The target was a 3-hydroxyacyl-CoA dehydrogenase from Cryobacterium: MPSPGSSESNAQALRRERIEDDEFFGPQPSTLAELPDPEPLLRALAICAFEVIAGVRQIEHLASWVTDDVYAHLRVRASIAARARAVTGQVADRPRLAIGHVTQVKRDAGGLDAVVVVCERHRSYAVAICLEGMDRRWRASVLVVL

The starting design was a 69-residue helical minibinder: MTPEERKAELLEIYKQYLAEKRERGEPLTPRERRALRVTWLVITGKFNGLSPLEQDRLADQYEREYGIQ

Predicted complex (target, then binder):
Amino acid sequence: MPSPGSSESNAQALRRERIEDDEFFGPQPSTLAELPDPEPLLRALAICAFEVIAGVRQIEHLASWVTDDVYAHLRVRASIAARARAVTGQVADRPRLAIGHVTQVKRDAGGLDAVVVVCERHRSYAVAICLEGMDRRWRASVLVVL
Amino acid sequence: MTPEERKAELLEIYKQYLAEKRERGEPLTPRERRALRVTWLVITGKFNGLSPLEQDRLADQYEREYGIQ
């Protein structure tokens, strides 16, 4: 997975493009023109959230892509799901997911709001996502599976 | 998929989620309520430029209109 701030995953170590910026500046709000296309990240966050809850992805893979609040909440969701699996004798199993569609609305203040439809078997879910631009990359301030 | 078909699909997902919560006797959490309202903003595109209070009022109006509370 590539470095932060590109179409690459922020869960991987920094790539050359972001390394230069991160070394010399603290966090800075970013305009939409300075940010990469959000759709790959929206798709990845939706899938990763399901996988974390299902117990087949380490939540630490999301740490650089989400706020501390989102991270804490997702940890709680994953813990509840793990307990539920234990009660029924189930083991963690990778969900078979497909992205149905992505809809996004840019905010006047430079972030965006989105919903990603994720399909598993015969059921669809909505994943509500809010992205904020910071240090020329997106970070999710809301990531909730409905 | 047309914009109207996407809106209809999201409305059905909403209804299913709320129905399941109701069957379990579980109230909406503040985080869930925020997520549902974000979904409304995205479906309608009408919330941009509104204050948080105005957004809440509009979201409540749409939720009543579609019978989802």
């Amino acid at each position: 997975m590539p470095s932060p701030g590109s179409s690459e995953s922020n869960a991987q170590a920094l790539r050359r493009e972001r390394i230069e910026d991160d070394e010399f500046f603290g966090p800075q709000p970013s305009t939409l023109a300075e940010l990469p296309d959000p759709e790959p990240l929206l798709r990845a966050l939706a899938i990763c959230a399901f996988e974390v809850i299902a117990g087949v992805r380490q939540i630490e893979h999301l740490a650089s892509w989400v706020t501390d609040d989102v991270y804490a909440h997702l940890r709680v969701r994953a813990s509840i799901a793990a307990r539920a699996r234990a009660v029924t004798g189930q083991v963690a199993d990778r969900p078979r997911l497909a992205i149905g569609h992505v809809t996004q609305v840019k905010r006047d203040a430079g972030g965006l709001d989105a919903v990603v439809v994720v399909c598993e078997r015969h059921r669809s879910y909505a994943v509500a996502i809010c992205l904020e631009g910071m240090d020329r990359r997106w970070r999710a301030s809301v990531l909730v599976v409905l | 998929m047309t914009p109207e078909e996407r809106k209809a699909e999201l409305l059905e997902i909403y209804k299913q989620y709320l129905a399941e919560k109701r069957e379990r006797g579980e109230p909406l959490t503040p985080r869930e309520r925020r997520a549902l309202r974000v979904t409304w903003l995205v479906i309608t595109g009408k919330f941009n430029g509104l204050s948080p209070l105005e957004q809440d009022r509009l979201a409540d109006q749409y939720e009543r209109e579609y019978g989802i509370q």

The site was mostly β-sheet. Binder helix 1 lay across target H101, V115, V117 and R123 to A126. Helix 2 ran from a target helix bearing D69, V70 and H73, over V142 and V144, to T103 and D113. Both helices reached the target's terminal L146. Below, residues numbered 69 or higher are the target's, and the rest are the binder's.

All structures and outcomes were computed rather than measured, with effects judged by comparing predicted interfaces. Each mutant was built on and compared with the template, meaning the best design so far.

The first mutant, Y17→W/R31→Q, performed about like the starting design in silico. Q31 gave up the arginine's salt bridge to target D69 but hydrogen-bonded to the backbone of S141 and L143, plausibly an even trade. W17 rested on L146 as the tyrosine had. Neither edit was kept.

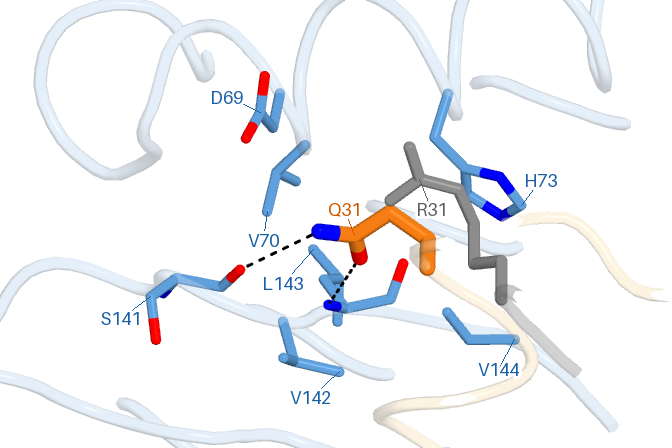
Binder R31→Q, with the old side chain gray, the new one orange, and target residues including D69, H73, S141 and L143 blue. Each close-up shows one of several predicted models, with close polar atoms joined by dashes; the text follows the consensus of the predictions, so the two can differ.

With E9→A/L10→N, the modelled interface deteriorated sharply, and the binder could not be placed reliably. E9 had hydrogen-bonded to target H101, while L10 had covered H101, V115 and V117. Alanine cannot make that bond and asparagine suits a valine patch poorly, so either edit could have been responsible.

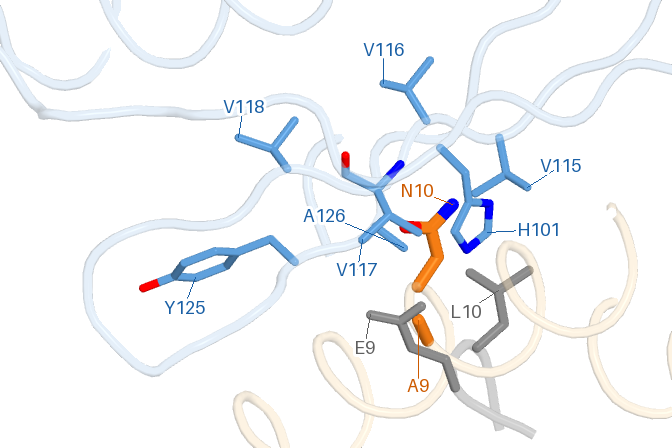
E9→A/L10→N laid onto the template's pose, near target H101, V115 and V117.

L10→Y/V42→W also underperformed badly in silico, yielding no dependable pose. Both original side chains sat against the sheet and shared target V115, with V42 also meeting T103, D113 and A114. Large aromatic rings may not have fitted beneath the helices.

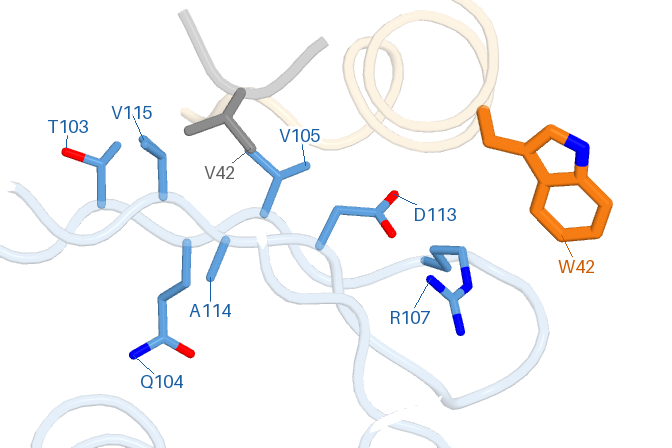
V42→W superimposed on the template's pose, beside target T103, D113 and V115.

For Y17→I/V42→L, predicted affinity was probably lower. I17 still touched target L146, whereas L42 reached V105 but let go of D113, and binder V38 came off C130. Leucine may have seated helix 2 less well, although the edits were not separated.

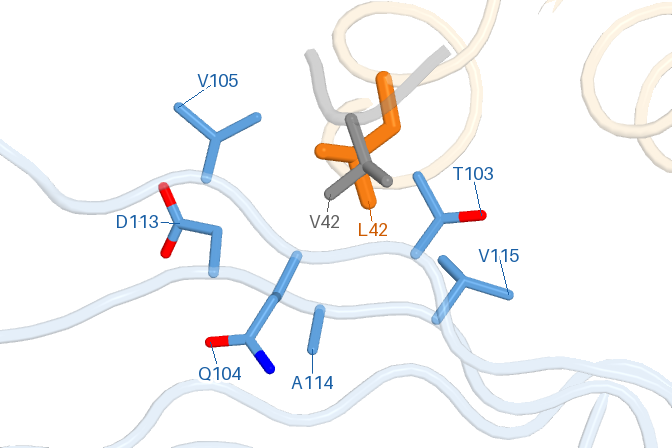
V42→L among target T103, V105, D113 and V115.

R6→Q/E20→R/R31→Q/V42→I outperformed the template in silico. Q6 stayed on target H101, Q31 again bonded to the backbone of S141 and L143, and I42 put a larger β-branched group on T103, A114 and V115. Binder E9 gained a hydrogen bond to S124, and I13 reached L146. R20, however, replaced a salt bridge to R123 with a close like charge, so not every edit need have helped. All four entered the template.

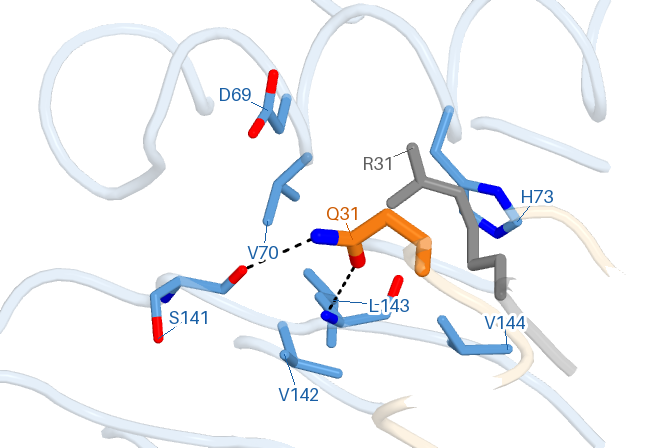
R31→Q beside target D69, V70, H73 and S141 to V144.

Y17→W/I42→V was predicted to diminish binding. W17 held on to target L146, but binder I13 lost it, and the shorter V42 no longer reached A114. This was consistent with isoleucine filling its site better, though tryptophan may have contributed to the loss.

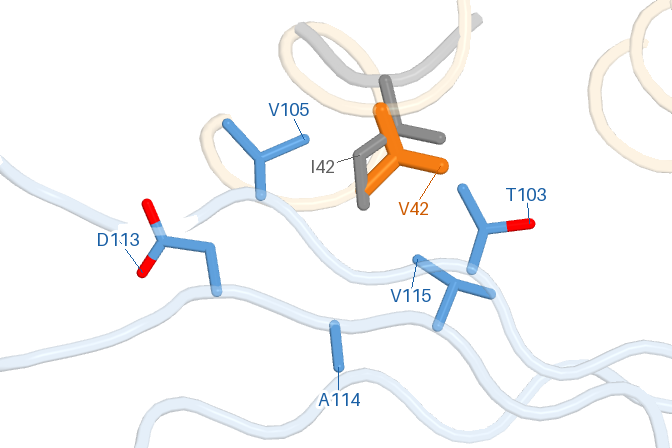
I42→V facing target T103, A114 and V115.

Predicted affinity fell steeply with E32→N/R34→K/A35→V/V38→I, and no trustworthy complex emerged. E32 had only grazed the target, but R34 had bonded to S141, A35 had sat on V144 and V38 on D113. Enlarging two neighbouring side chains on this helix face may have crowded the sheet.

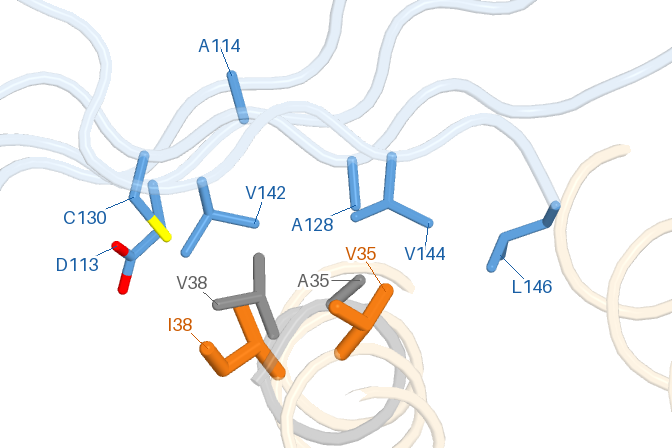
A35→V and V38→I with target D113, C130, V142 and V144.

R34→K/L36→R/V38→I/Y62→L likewise underperformed severely in silico, its placement uncertain. Besides altering positions 34 and 38, it put a charge where L36 had made nonpolar contact with target L146, one possible cause among several. Y62, in helix 3, had no consistent contact with the target.

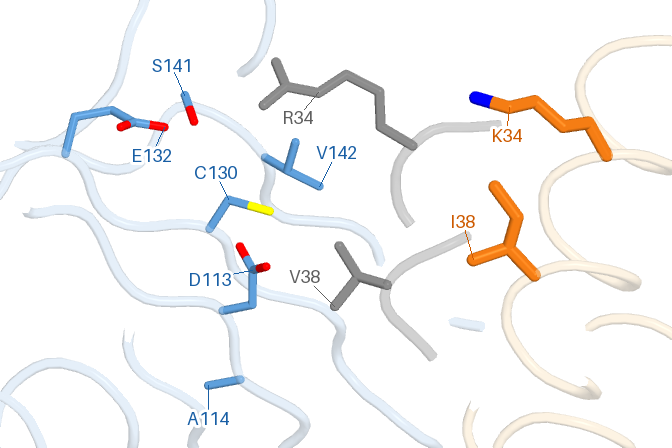
R34→K and V38→I laid onto the template's pose, near target D113, S141 and V142.

Q6→R/Y17→F left predicted affinity essentially unchanged, and the template stood. R6 lay against target H101 and F17 against L146, as their predecessors had, suggesting that the tyrosine hydroxyl added little.

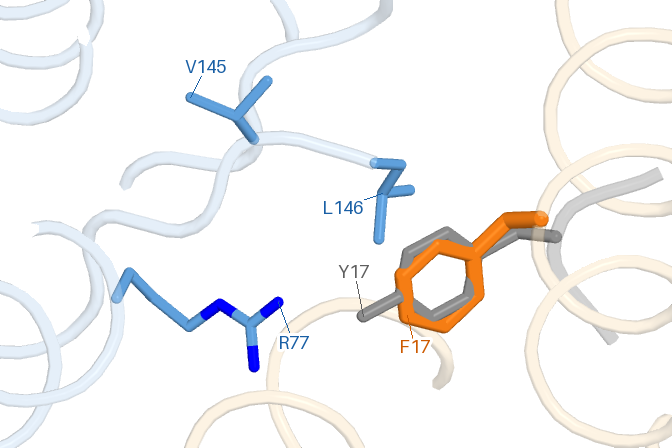
Y17→F beside target R77, V145 and L146.

M1→H/A35→Y was predicted to diminish binding greatly, and its pose was unreliable. M1 had merely brushed target H101, whereas the methyl group of A35 sat directly on V144. A tyrosine ring there plausibly needed more room than the interface offered.

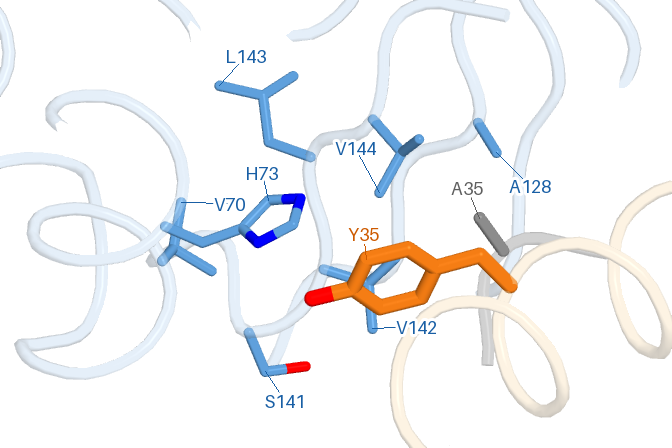
A35→Y amid target V70, H73, V142 and V144.

The modelled interface deteriorated markedly with E9→W/Y17→L. W9 spread over target V117 and S124 to A126 but forfeited the glutamate's hydrogen bonds to H101 and S124. Meanwhile L17 scarcely reached L146, and binder I13 lost S124. The added nonpolar surface apparently could not repay those losses.

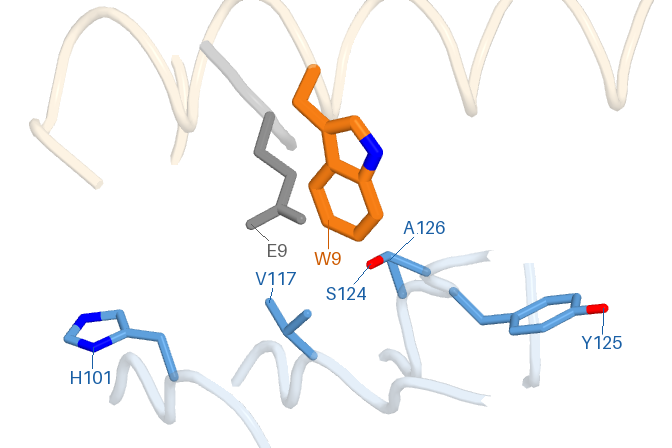
E9→W with target H101, V117 and S124 to A126.

Q6→R/V38→I matched the template in silico and was not adopted. R6 kept target H101, while I38 extended beyond D113 to A128 and C130 without evident benefit. Isoleucine was thus tolerated here, and was unlikely by itself to explain the earlier losses that included it.

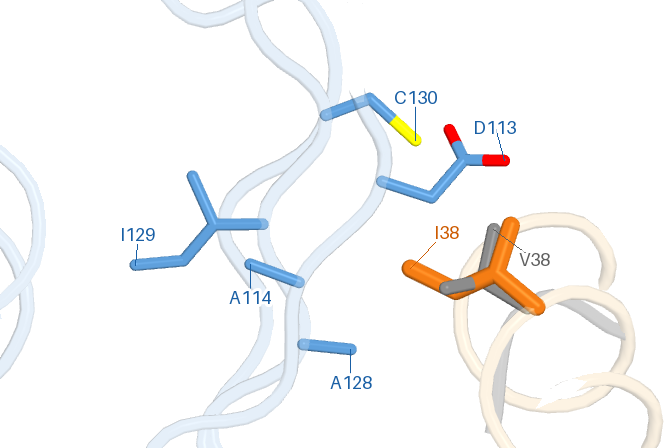
V38→I against target D113, A128 and C130.

With L10→V/R34→V, predicted affinity held about steady, and the template remained. V10 kept target V115 but lost H101 and V117, and V34 kept V142 but lost the bond to S141. A smaller aliphatic residue seemed adequate at 10, and the arginine at 34 dispensable.

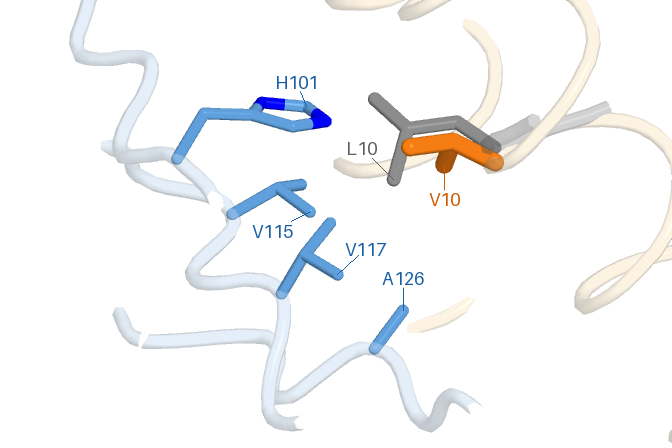
L10→V near target H101, V115 and V117.

I13→A/R34→Y underperformed by a wide margin in silico. I13 had spanned target S124, Y125, A126 and L146, and alanine retained only a glancing touch on L146. Y34 stayed on V142 without bonding to S141, much like the tolerated valine, which suggested that the gap at 13 mattered more.

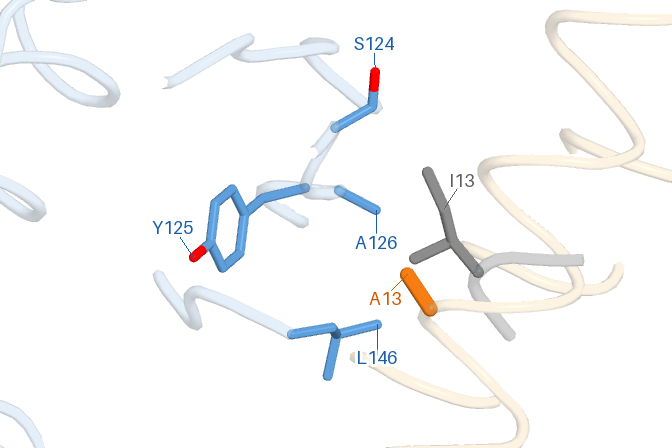
I13→A facing target S124, Y125, A126 and L146.

For I13→H/Y17→W, predicted affinity was far lower. H13 hydrogen-bonded to the backbone of target S124 and L146 and touched Y125, but lost A126, while W17 remained on L146. Burying a polar ring may have cost more than the bonds returned, though the tryptophan could have shared the blame.

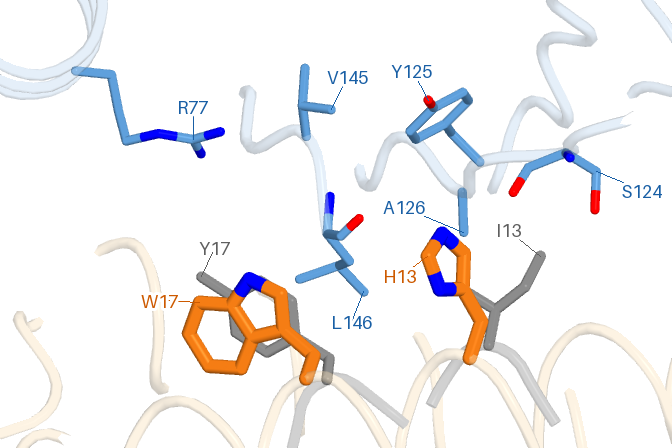
I13→H/Y17→W with target S124, Y125, A126 and L146.

The modelled interface improved with L10→I/L41→N. I10 retained target H101 and V115 while releasing V117. L41 had lacked a steady partner, but N41 hydrogen-bonded to D113, and neighbouring I42 gained Q104, V105 and D113. An amide donor suits a carboxylate and may have drawn this end of helix 2 closer, but neither edit was tested alone. Both were carried forward.

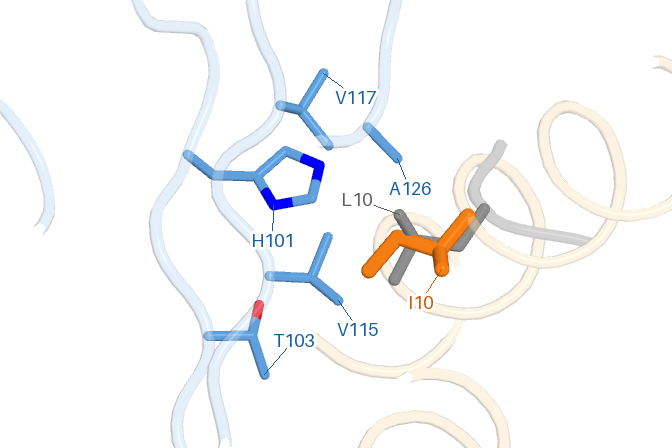
L10→I over target H101, V115 and V117.

Q6→R/Q31→F was predicted to boost binding. R6 stayed on target H101. F31 surrendered the glutamine's backbone hydrogen bonds and laid its ring against D69, V70, H73 and V144, a partly nonpolar cleft that plausibly suited an aromatic. Elsewhere, binder I13 gained V117, R20 bonded to the backbone of L146 and T39 touched that residue, while N48 lost its bonds to D108. Q6→R had appeared in two neutral mutants, hinting at a role for F31 without proving it. The pair joined the template.

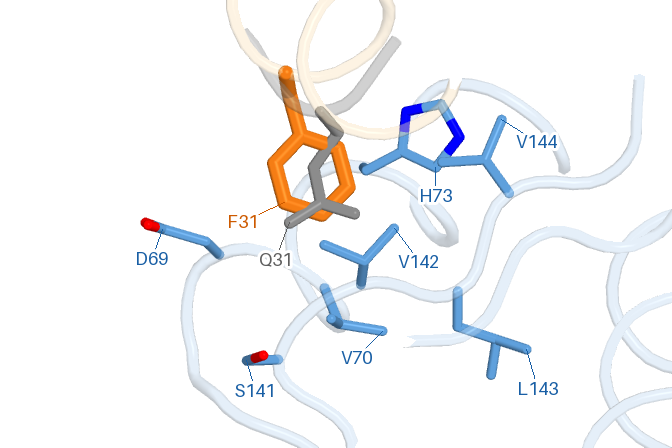
Q31→F among target D69, V70, H73 and V144.

E9→Q/Y17→M/A35→V/V38→W underperformed heavily in silico. Q9 preserved the bond to target H101 and M17 the contact with L146. V35 added V142, and W38 left V142 to spread over A114 and A128 to C130. However, binder N41 lost its bond to D113, T39 lost L146 and I42 lost Q104, as though the extra bulk had levered helix 2 out of position.

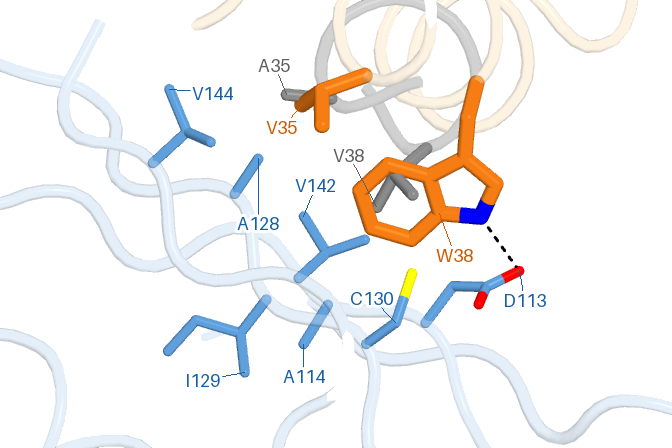
A35→V and V38→W with target D113, A128, C130, V142 and V144.

The best design overall carried L10→I/E20→R/R31→F/L41→N/V42→I, with position 6 back at arginine, and far outperformed the start in silico. Its sequence was: MTPEERKAEILEIYKQYLARKRERGEPLTPFERRALRVTWNIITGKFNGLSPLEQDRLADQYEREYGIQ

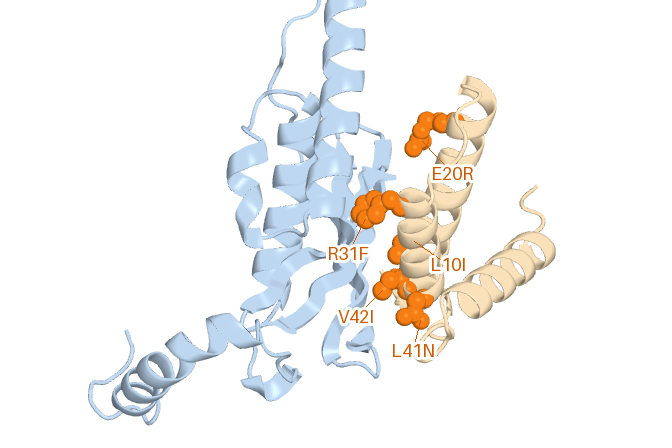
The final complex, with the target pale blue, the binder pale orange and side chains that differ from the start as orange spheres.

Against this target, the predictions favor two helices that meet the sheet through moderately sized nonpolar side chains. On helix 1, that means an aliphatic residue at 10 over target V115, isoleucine at 13 against S124 to A126, and tyrosine or phenylalanine at 17 on L146. On helix 2, they favor phenylalanine at 31 between the target's helix and V144, alanine at 35, leucine at 36, valine or isoleucine at 38, and isoleucine at 42 near T103 and V115. Polar partners border this core, with glutamate at 9 for target H101 and asparagine at 41 for D113, while binder positions 6 and 34 appear more forgiving.

Because the edits came in groups, these preferences are inferences. The predictions argue against shrinking 13, putting polar groups at 10, 13 or 36, enlarging 35, or placing large aromatics at 9, 10, 38 or 42, even where the bigger side chain would touch more of the target.